Scientist: The target is a Phage-Barnase-EndoU-ColicinE5/D-RelE like nuclease 2 domain-containing protein from Candidatus Roizmanbacteria, possibly just one domain of it: MSHQTFKSRSDVPIRLTSERLAHILENHQEMMSYVFELEVIIRDPDYIIEGKQQERISLREYKNYYLVVIYKEDQNTKDGFIITAFKTTNIQYYSRKNILWKKI

The starting nanobody, numbered sequentially, is: EVQLVESGGGVVQPGGSLRLSCVASRITVSTTMMAWYRQTPGNQRDWLATILWDGSTYYADSVKGRFTVSRDNAKNTVYLQMNSLRPEDTALYYCRDGSGGYWGQGTLVTVSS

The predicted pose of the binder on its target:
């Protein structure tokens, strides 16, 4: 088995490979305790902002931080993949991006 | 619906060992990520260990070197081998699947002299 998938809010399967997860954990060691939150961030984010090169940035807001997943999806081919994920307190940086969708 | 049933908890003295089991139904443990968490009263569940579909494992710093996650695919079961137990390991221990985010009911581990 080379990957697991999570459904995006648009019902597109988003792939997470072992290789991609290893890169996330190598670059963002704080994500070790949040690996199982990647599913809910993709499926049920608090908001989605526009990223570079057609990337989507899903965020879930927690008390003192955000958990962030950057991914791509293509609704025509019903395919997508996770690029990276991390924890951040830099709320102001993300508030300056174009919001594509926000949970009411 | 997915069901996860933890067992193997009990009372041990400091320095002791226990092996926890998590038997899964309606999912295949070898094709998803599975994890162990624990919870003390008044606190959030703390992540301890993860085993991926390819057998790779990851551990929280607090348990690395003392705890080992493994699985038996034929029994559809995930294990947590806990060695060198300390009083601060006293908690309700849960397993969790990664595909749907299901939890078990938990098994109580008490470490006391």
């Amino acid at each position: 088995m080379s990957h697991q998938t999570f459904k995006s809010r648009s019902d597109v399967p988003i792939r997470l490979t072992s290789e991609r997860l290893a890169h996330i954990l190598e670059n963002h060691q704080e994500m070790m305790s949040y690996v199982f939150e990647l599913e809910v961030i993709i499926r049920d984010p608090d908001y989605i902002i526009e990223g570079k090169q057609q990337e989507r940035i899903s965020l879930r807001e927690y008390k003192n931080y955000y958990l962030v997943v950057i991914y791509k999806e293509d609704q025509n081919t019903k395919d997508g993949f996770i690029i990276t994920a991390f924890k951040t307190t830099n709320i102001q940086y993300y508030s300056r991006k174009n919001i594509l969708w926000k949970k009411i | 619906e997915v069901q996860l049933v933890e067992s193997g908890g009990g009372v041990v003295q400091p320095g002791g060992s226990l092996r926890l089991s998590c038997v899964a139904s309606r999912i295949t443990v070898s094709t998803t990520m599975m994890a162990w968490y624990r919870q003390t009263p008044g606190n959030q569940r703390d992540w301890l260990a993860t085993i991926l579909w390819d057998g790779s494992t990851y551990y929280a710093d607090s348990v690395k070197g003392r705890f080992t996650v493994s699985r038996d695919n034929a029994k559809n079961t995930v294990y947590l081998q806990m060695n060198s137990l300390r009083p601060e390991d006293t908690a309700l221990y849960y397993c969790r699947d990664g595909s749907g985010g299901y939890w078990g009911q938990g098994t109580l581990v008490t470490v006391s002299s």

Colleague: All structures and effects here are computational predictions for the binding interface, not measurements.

Scientist: What does G98I do? This CDR3 glycine hydrogen-bonds through its backbone to target Q4.

Colleague: It is predicted to impair binding greatly, leaving no reliable placement on the target. The loop may need glycine's small size or flexibility.

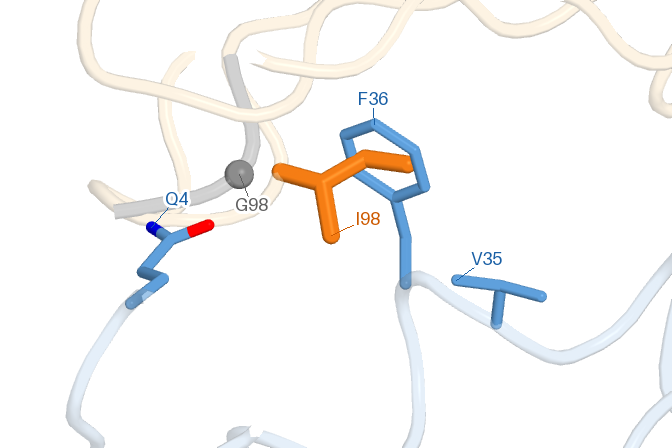
G98I overlaid on the earlier pose near target Q4, V35 and F36, with the old side chain gray, the new orange and target residues blue. Throughout, dashed lines are the polar contacts of just the one model drawn; the description keeps to bonds found in a majority of the models.

Scientist: And A35M/S99H? A35 in CDR1 meets target F36, while S99 in CDR3 grazes target Q4 and E39.

Colleague: That mutant is expected to be a much weaker binder. Its pose is uncertain, and either substitution could be responsible.

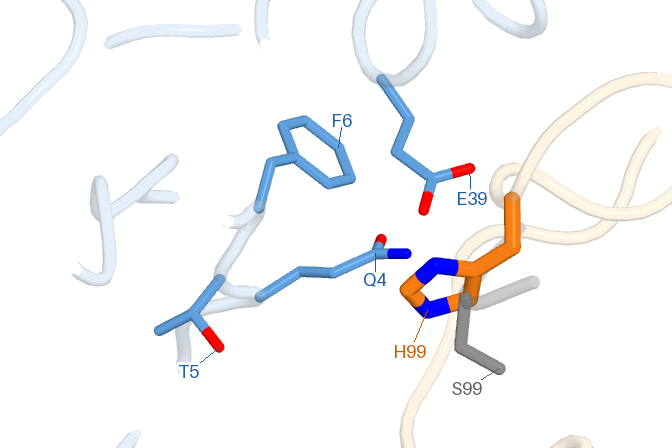
S99H with target Q4, T5, F6 and E39.

Scientist: Y58 in CDR2 rests against target L25. What about Y58I?

Colleague: Predicted binding falls sharply, with no dependable pose. Isoleucine is hydrophobic, but branching next to the backbone may give it an unsuitable shape.

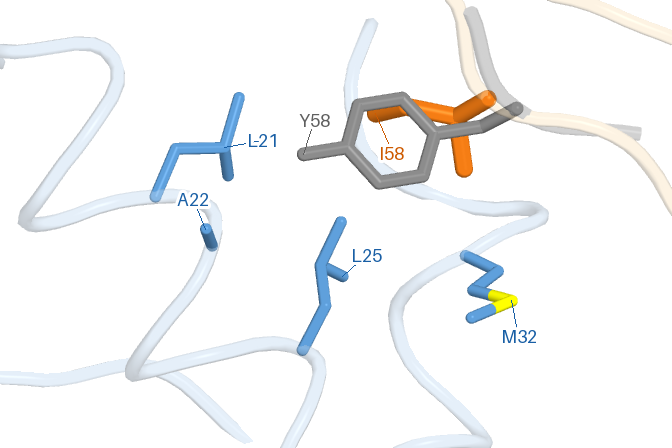
Y58I with target L21, A22, L25 and M32.

Scientist: D54S/S99A changes the CDR2 aspartate that hydrogen-bonds to target S18, plus that lightly engaged serine.

Colleague: The pair is predicted to impair binding severely. Without a trustworthy complex, the cause stays unclear.

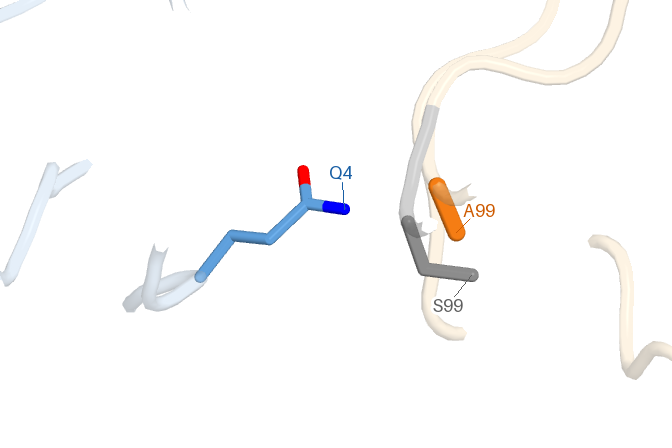
S99A with target Q4.

Scientist: How does G98H fare, at the glycine bonded to target Q4?

Colleague: It is expected to be a weaker binder. Histidine both hydrogen-bonds to Q4 and lies against it, so contacts don't explain the loss. Perhaps a side chain strains the loop.

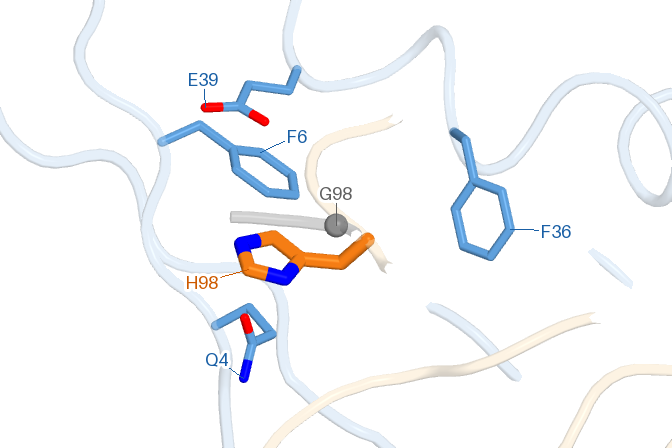
G98H with target Q4, F6, F36 and E39.

Scientist: Consider W53D/Y59D in CDR2. W53 hydrogen-bonds to target S18 and the M1 backbone, and covers S2, H3, Q4 and T17. Y59 only brushes target M32.

Colleague: Expect a far weaker binder, with no settled pose. Trading tryptophan's broad surface for a small charged group is a plausible cause, though Y59D may contribute.

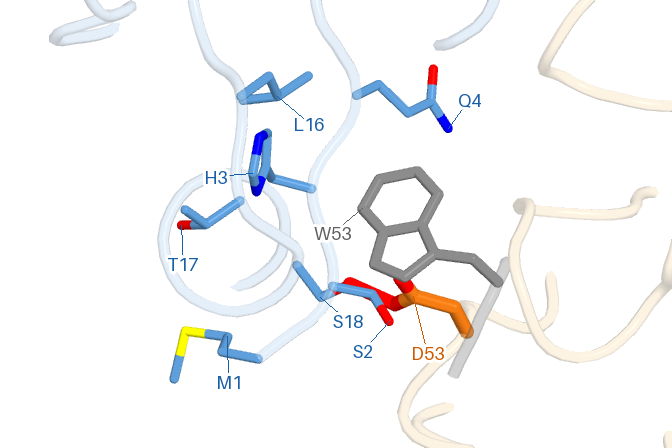
W53D with target M1, S2, H3, Q4, L16, T17 and S18.

Scientist: What about M33L/R96L? M33 in CDR1 touches target F6, V35 and F36. R96 in CDR3 lies against F36 and forms a salt bridge with target E37.

Colleague: They are predicted to impair binding, and the placement becomes unreliable. Leucine cannot form that salt bridge, but the two effects aren't separable.

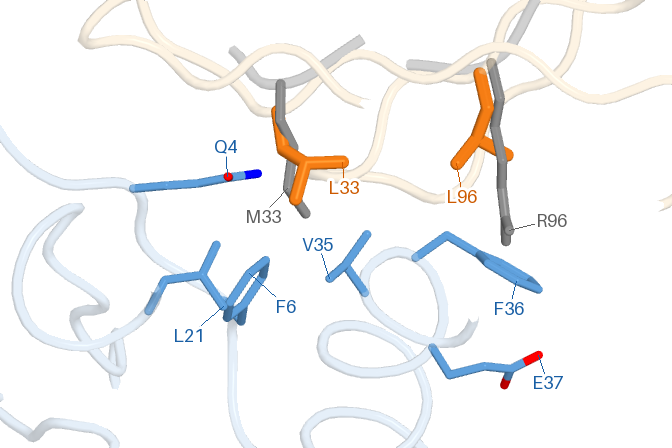
M33L/R96L with target Q4, F6, L21, V35, F36 and E37.

Scientist: D54Y puts a ring where the aspartate hydrogen-bonds to target S18. What happens?

Colleague: It is predicted to improve binding and becomes the current lead. Y54 lies against S18, while binder W53 gains target L21 and binder Y58 gains target M32. Binder T31 leaves target M1 and bonds through its backbone to Q4, as the T32–Q4 and W53–S18 hydrogen bonds disappear. Broader nonpolar contact seems to outweigh those losses.

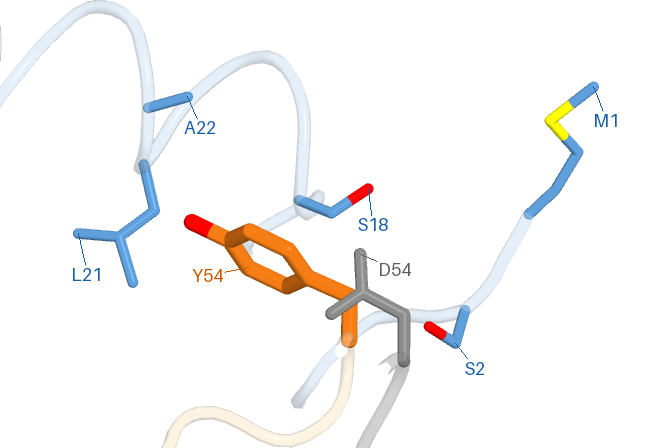
D54Y with target M1, S2, S18, L21 and A22.

Scientist: In that lead, M33 touches target V35 and F36. What does M33I do?

Colleague: This mutant is expected to be a much weaker binder. Isoleucine keeps both contacts, although binder T50 loses target F36. That hardly explains so large a drop.

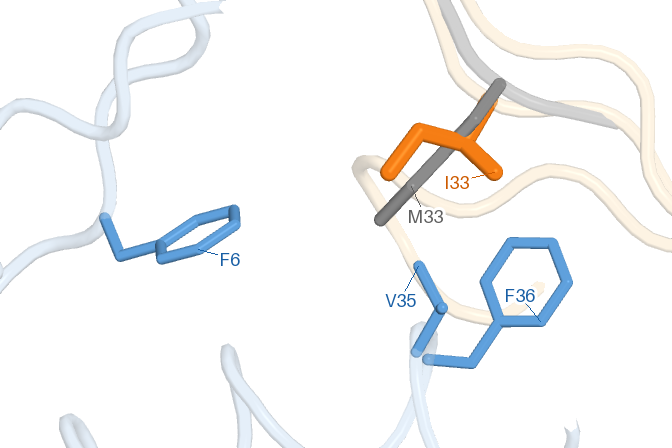
M33I with target F6, V35 and F36.

Scientist: And D97F/S99W in CDR3? D97 skims target F36, and S99 now has no consistent partner.

Colleague: The result is expected to be a stronger binder and takes over as the current lead. W99 hydrogen-bonds to target Q4 and spreads across Q4, F6, L16, V35, F36 and E39, while F97 only skims F36. Binder T32 regains its Q4 bond, though T50 loses F36 and W53 loses target H3 and L16. Tryptophan filling a largely hydrophobic patch is the likely reason, but neither substitution is isolated.

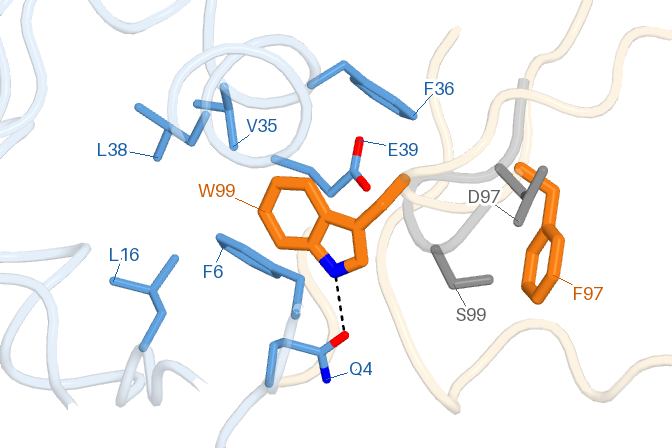
D97F/S99W with target Q4, F6, L16, V35, F36, L38 and E39.

Scientist: What of A35R, at the alanine against target F36?

Colleague: It is predicted to impair binding heavily, and no convincing pose emerges. A long, charged side chain probably cannot fit so close to that ring.

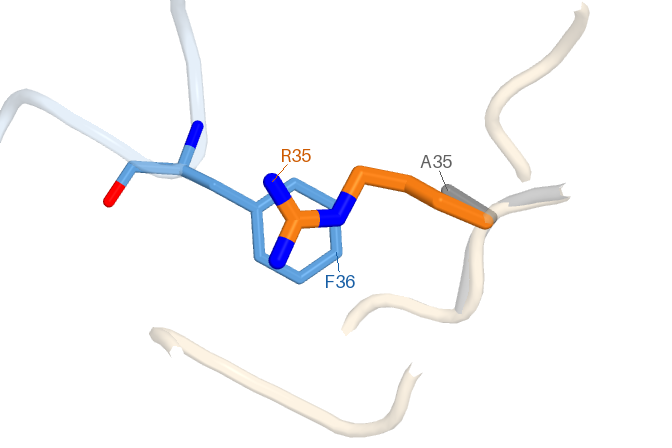
A35R overlaid on the earlier pose beside target F36.

Scientist: Y54T/W99T replaces the tyrosine on target S18 and the tryptophan spanning target Q4 to E39.

Colleague: That gives a much weaker binder in the prediction. T54 scarcely reaches S18, and T99 keeps only E39, now with a hydrogen bond. Binder W53 regains target H3, but Y58 loses target M32. The threonines seem too small to replace the rings' coverage.

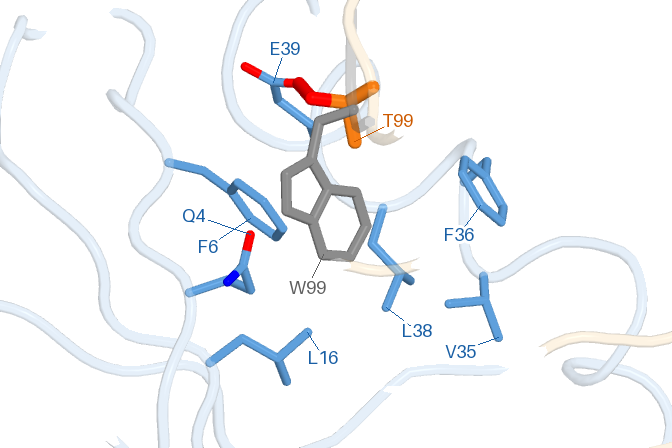
W99T with target Q4, F6, L16, V35, F36, L38 and E39.

Scientist: How about A35Y/W53P? A35 meets target F36, while W53 now hydrogen-bonds to target S2 and touches Q4 and L21.

Colleague: Predicted binding is greatly impaired, and the docking is uncertain. Tyrosine may crowd F36, while proline removes the indole and constrains CDR2. Either might suffice.

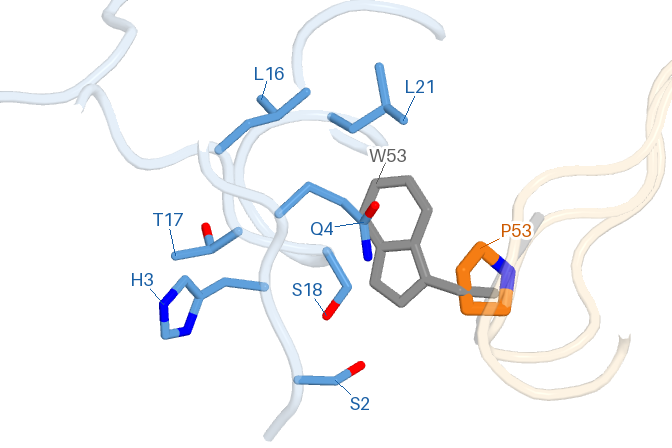
W53P overlaid on the earlier pose near target S2, H3, Q4, L16, T17, S18 and L21.

Scientist: And Y58W/G98Q? Y58 contacts target L25 and M32, and G98 now just grazes target F36.

Colleague: It is expected to be a far weaker binder. W58 adds target L21 and V35, Q98 bonds to target Q4 and meets F36, and binder T50 and W53 recover contacts. However, binder T32 and W99 lose their Q4 hydrogen bonds, and W99 loses target L16. Glutamine may compete for Q4, though W58 could also be at fault.

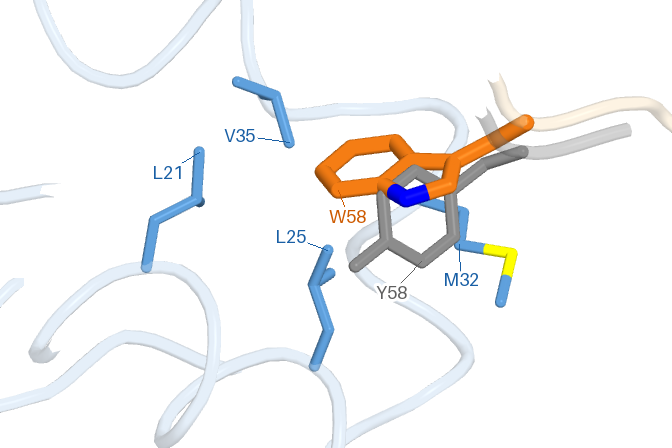
Y58W with target L21, L25, M32 and V35.

Scientist: What does M33I/Y58L do? M33 touches target V35 and F36, and Y58 touches target L25 and M32.

Colleague: The pair is predicted to improve binding, making it the current lead. I33 keeps only F36, while L58 holds both L25 and M32. Binder W53 picks up target L16 as W99 releases it, and T32 loses its Q4 bond. Leucine may suit that hydrophobic helical surface, but the contacts don't explain the gain. M33I alone fared badly before D97F/S99W, so its effect may depend on its surroundings.

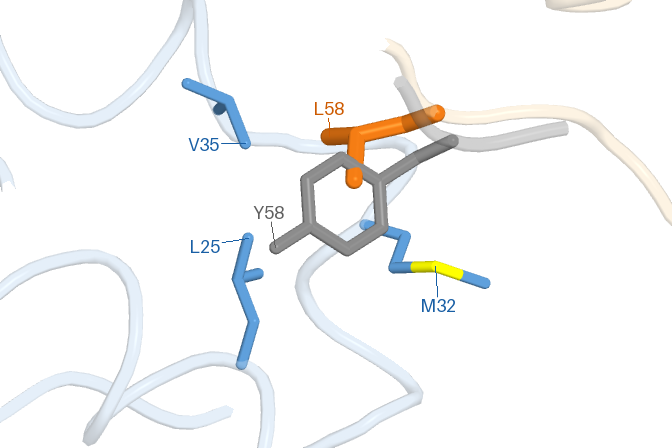
Y58L with target L25, M32 and V35.

Scientist: What about T32S/Y54D? T32 in CDR1 brushes target Q4, and Y54 rests on target S18.

Colleague: This is expected to be a weaker binder. S32 has no lasting contact. D54 touches S18, both it and binder W53 hydrogen-bond there, and binder I33 gains target V35. Tyrosine's surface may be worth more than those bonds, consistent with D54Y, though T32S could contribute.

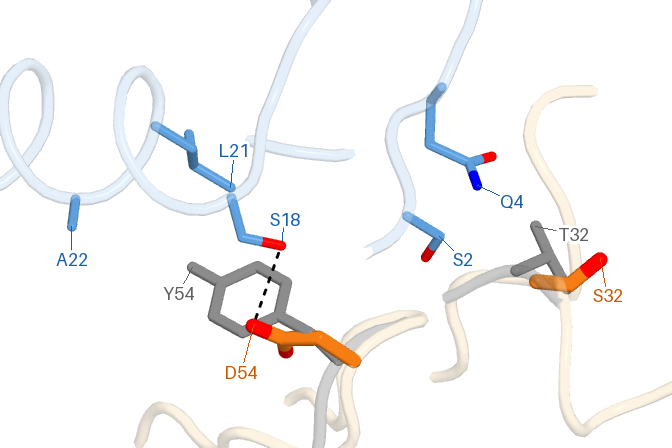
T32S/Y54D with target S2, Q4, S18, L21 and A22.

Scientist: Which design is best overall?

Colleague: The one carrying M33I/D54Y/Y58L/D97F/S99W. It has a confidently modelled interface and is expected to be a much stronger binder than the start: EVQLVESGGGVVQPGGSLRLSCVASRITVSTTIMAWYRQTPGNQRDWLATILWYGSTLYADSVKGRFTVSRDNAKNTVYLQMNSLRPEDTALYYCRFGWGGYWGQGTLVTVSS

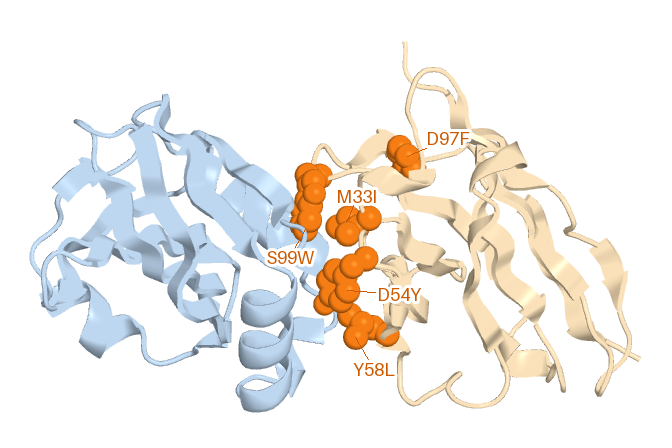
The final complex, with the target pale blue, the binder pale orange and side chains that differ from the start as orange spheres.

Scientist: So what does this target want from a binder?

Colleague: The predictions favor hydrophobic coverage with a few polar anchors. On the binder, they favor tryptophan at 99 over target Q4, F6, V35, F36 and E39, tryptophan at 53 along the target's N-terminus and L16, S18 and L21, and tyrosine at 54 against S18.

Around target F36, the preferred arrangement has I33, a small A35, and R96 pairing with target E37. Binder W47, L52 and L58 cover the target's L21, L25, M32 and S33, while T31's backbone bonds to Q4. I33 and L58 are supported only as a pair, and F97 only alongside W99.

The predictions argue against bulk at 35, replacing G98, isoleucine at 58, and shrinking the rings at 53, 54 or 99, though several of those warnings rest on double substitutions. Extra contacts or hydrogen bonds alone do not guarantee stronger predicted binding.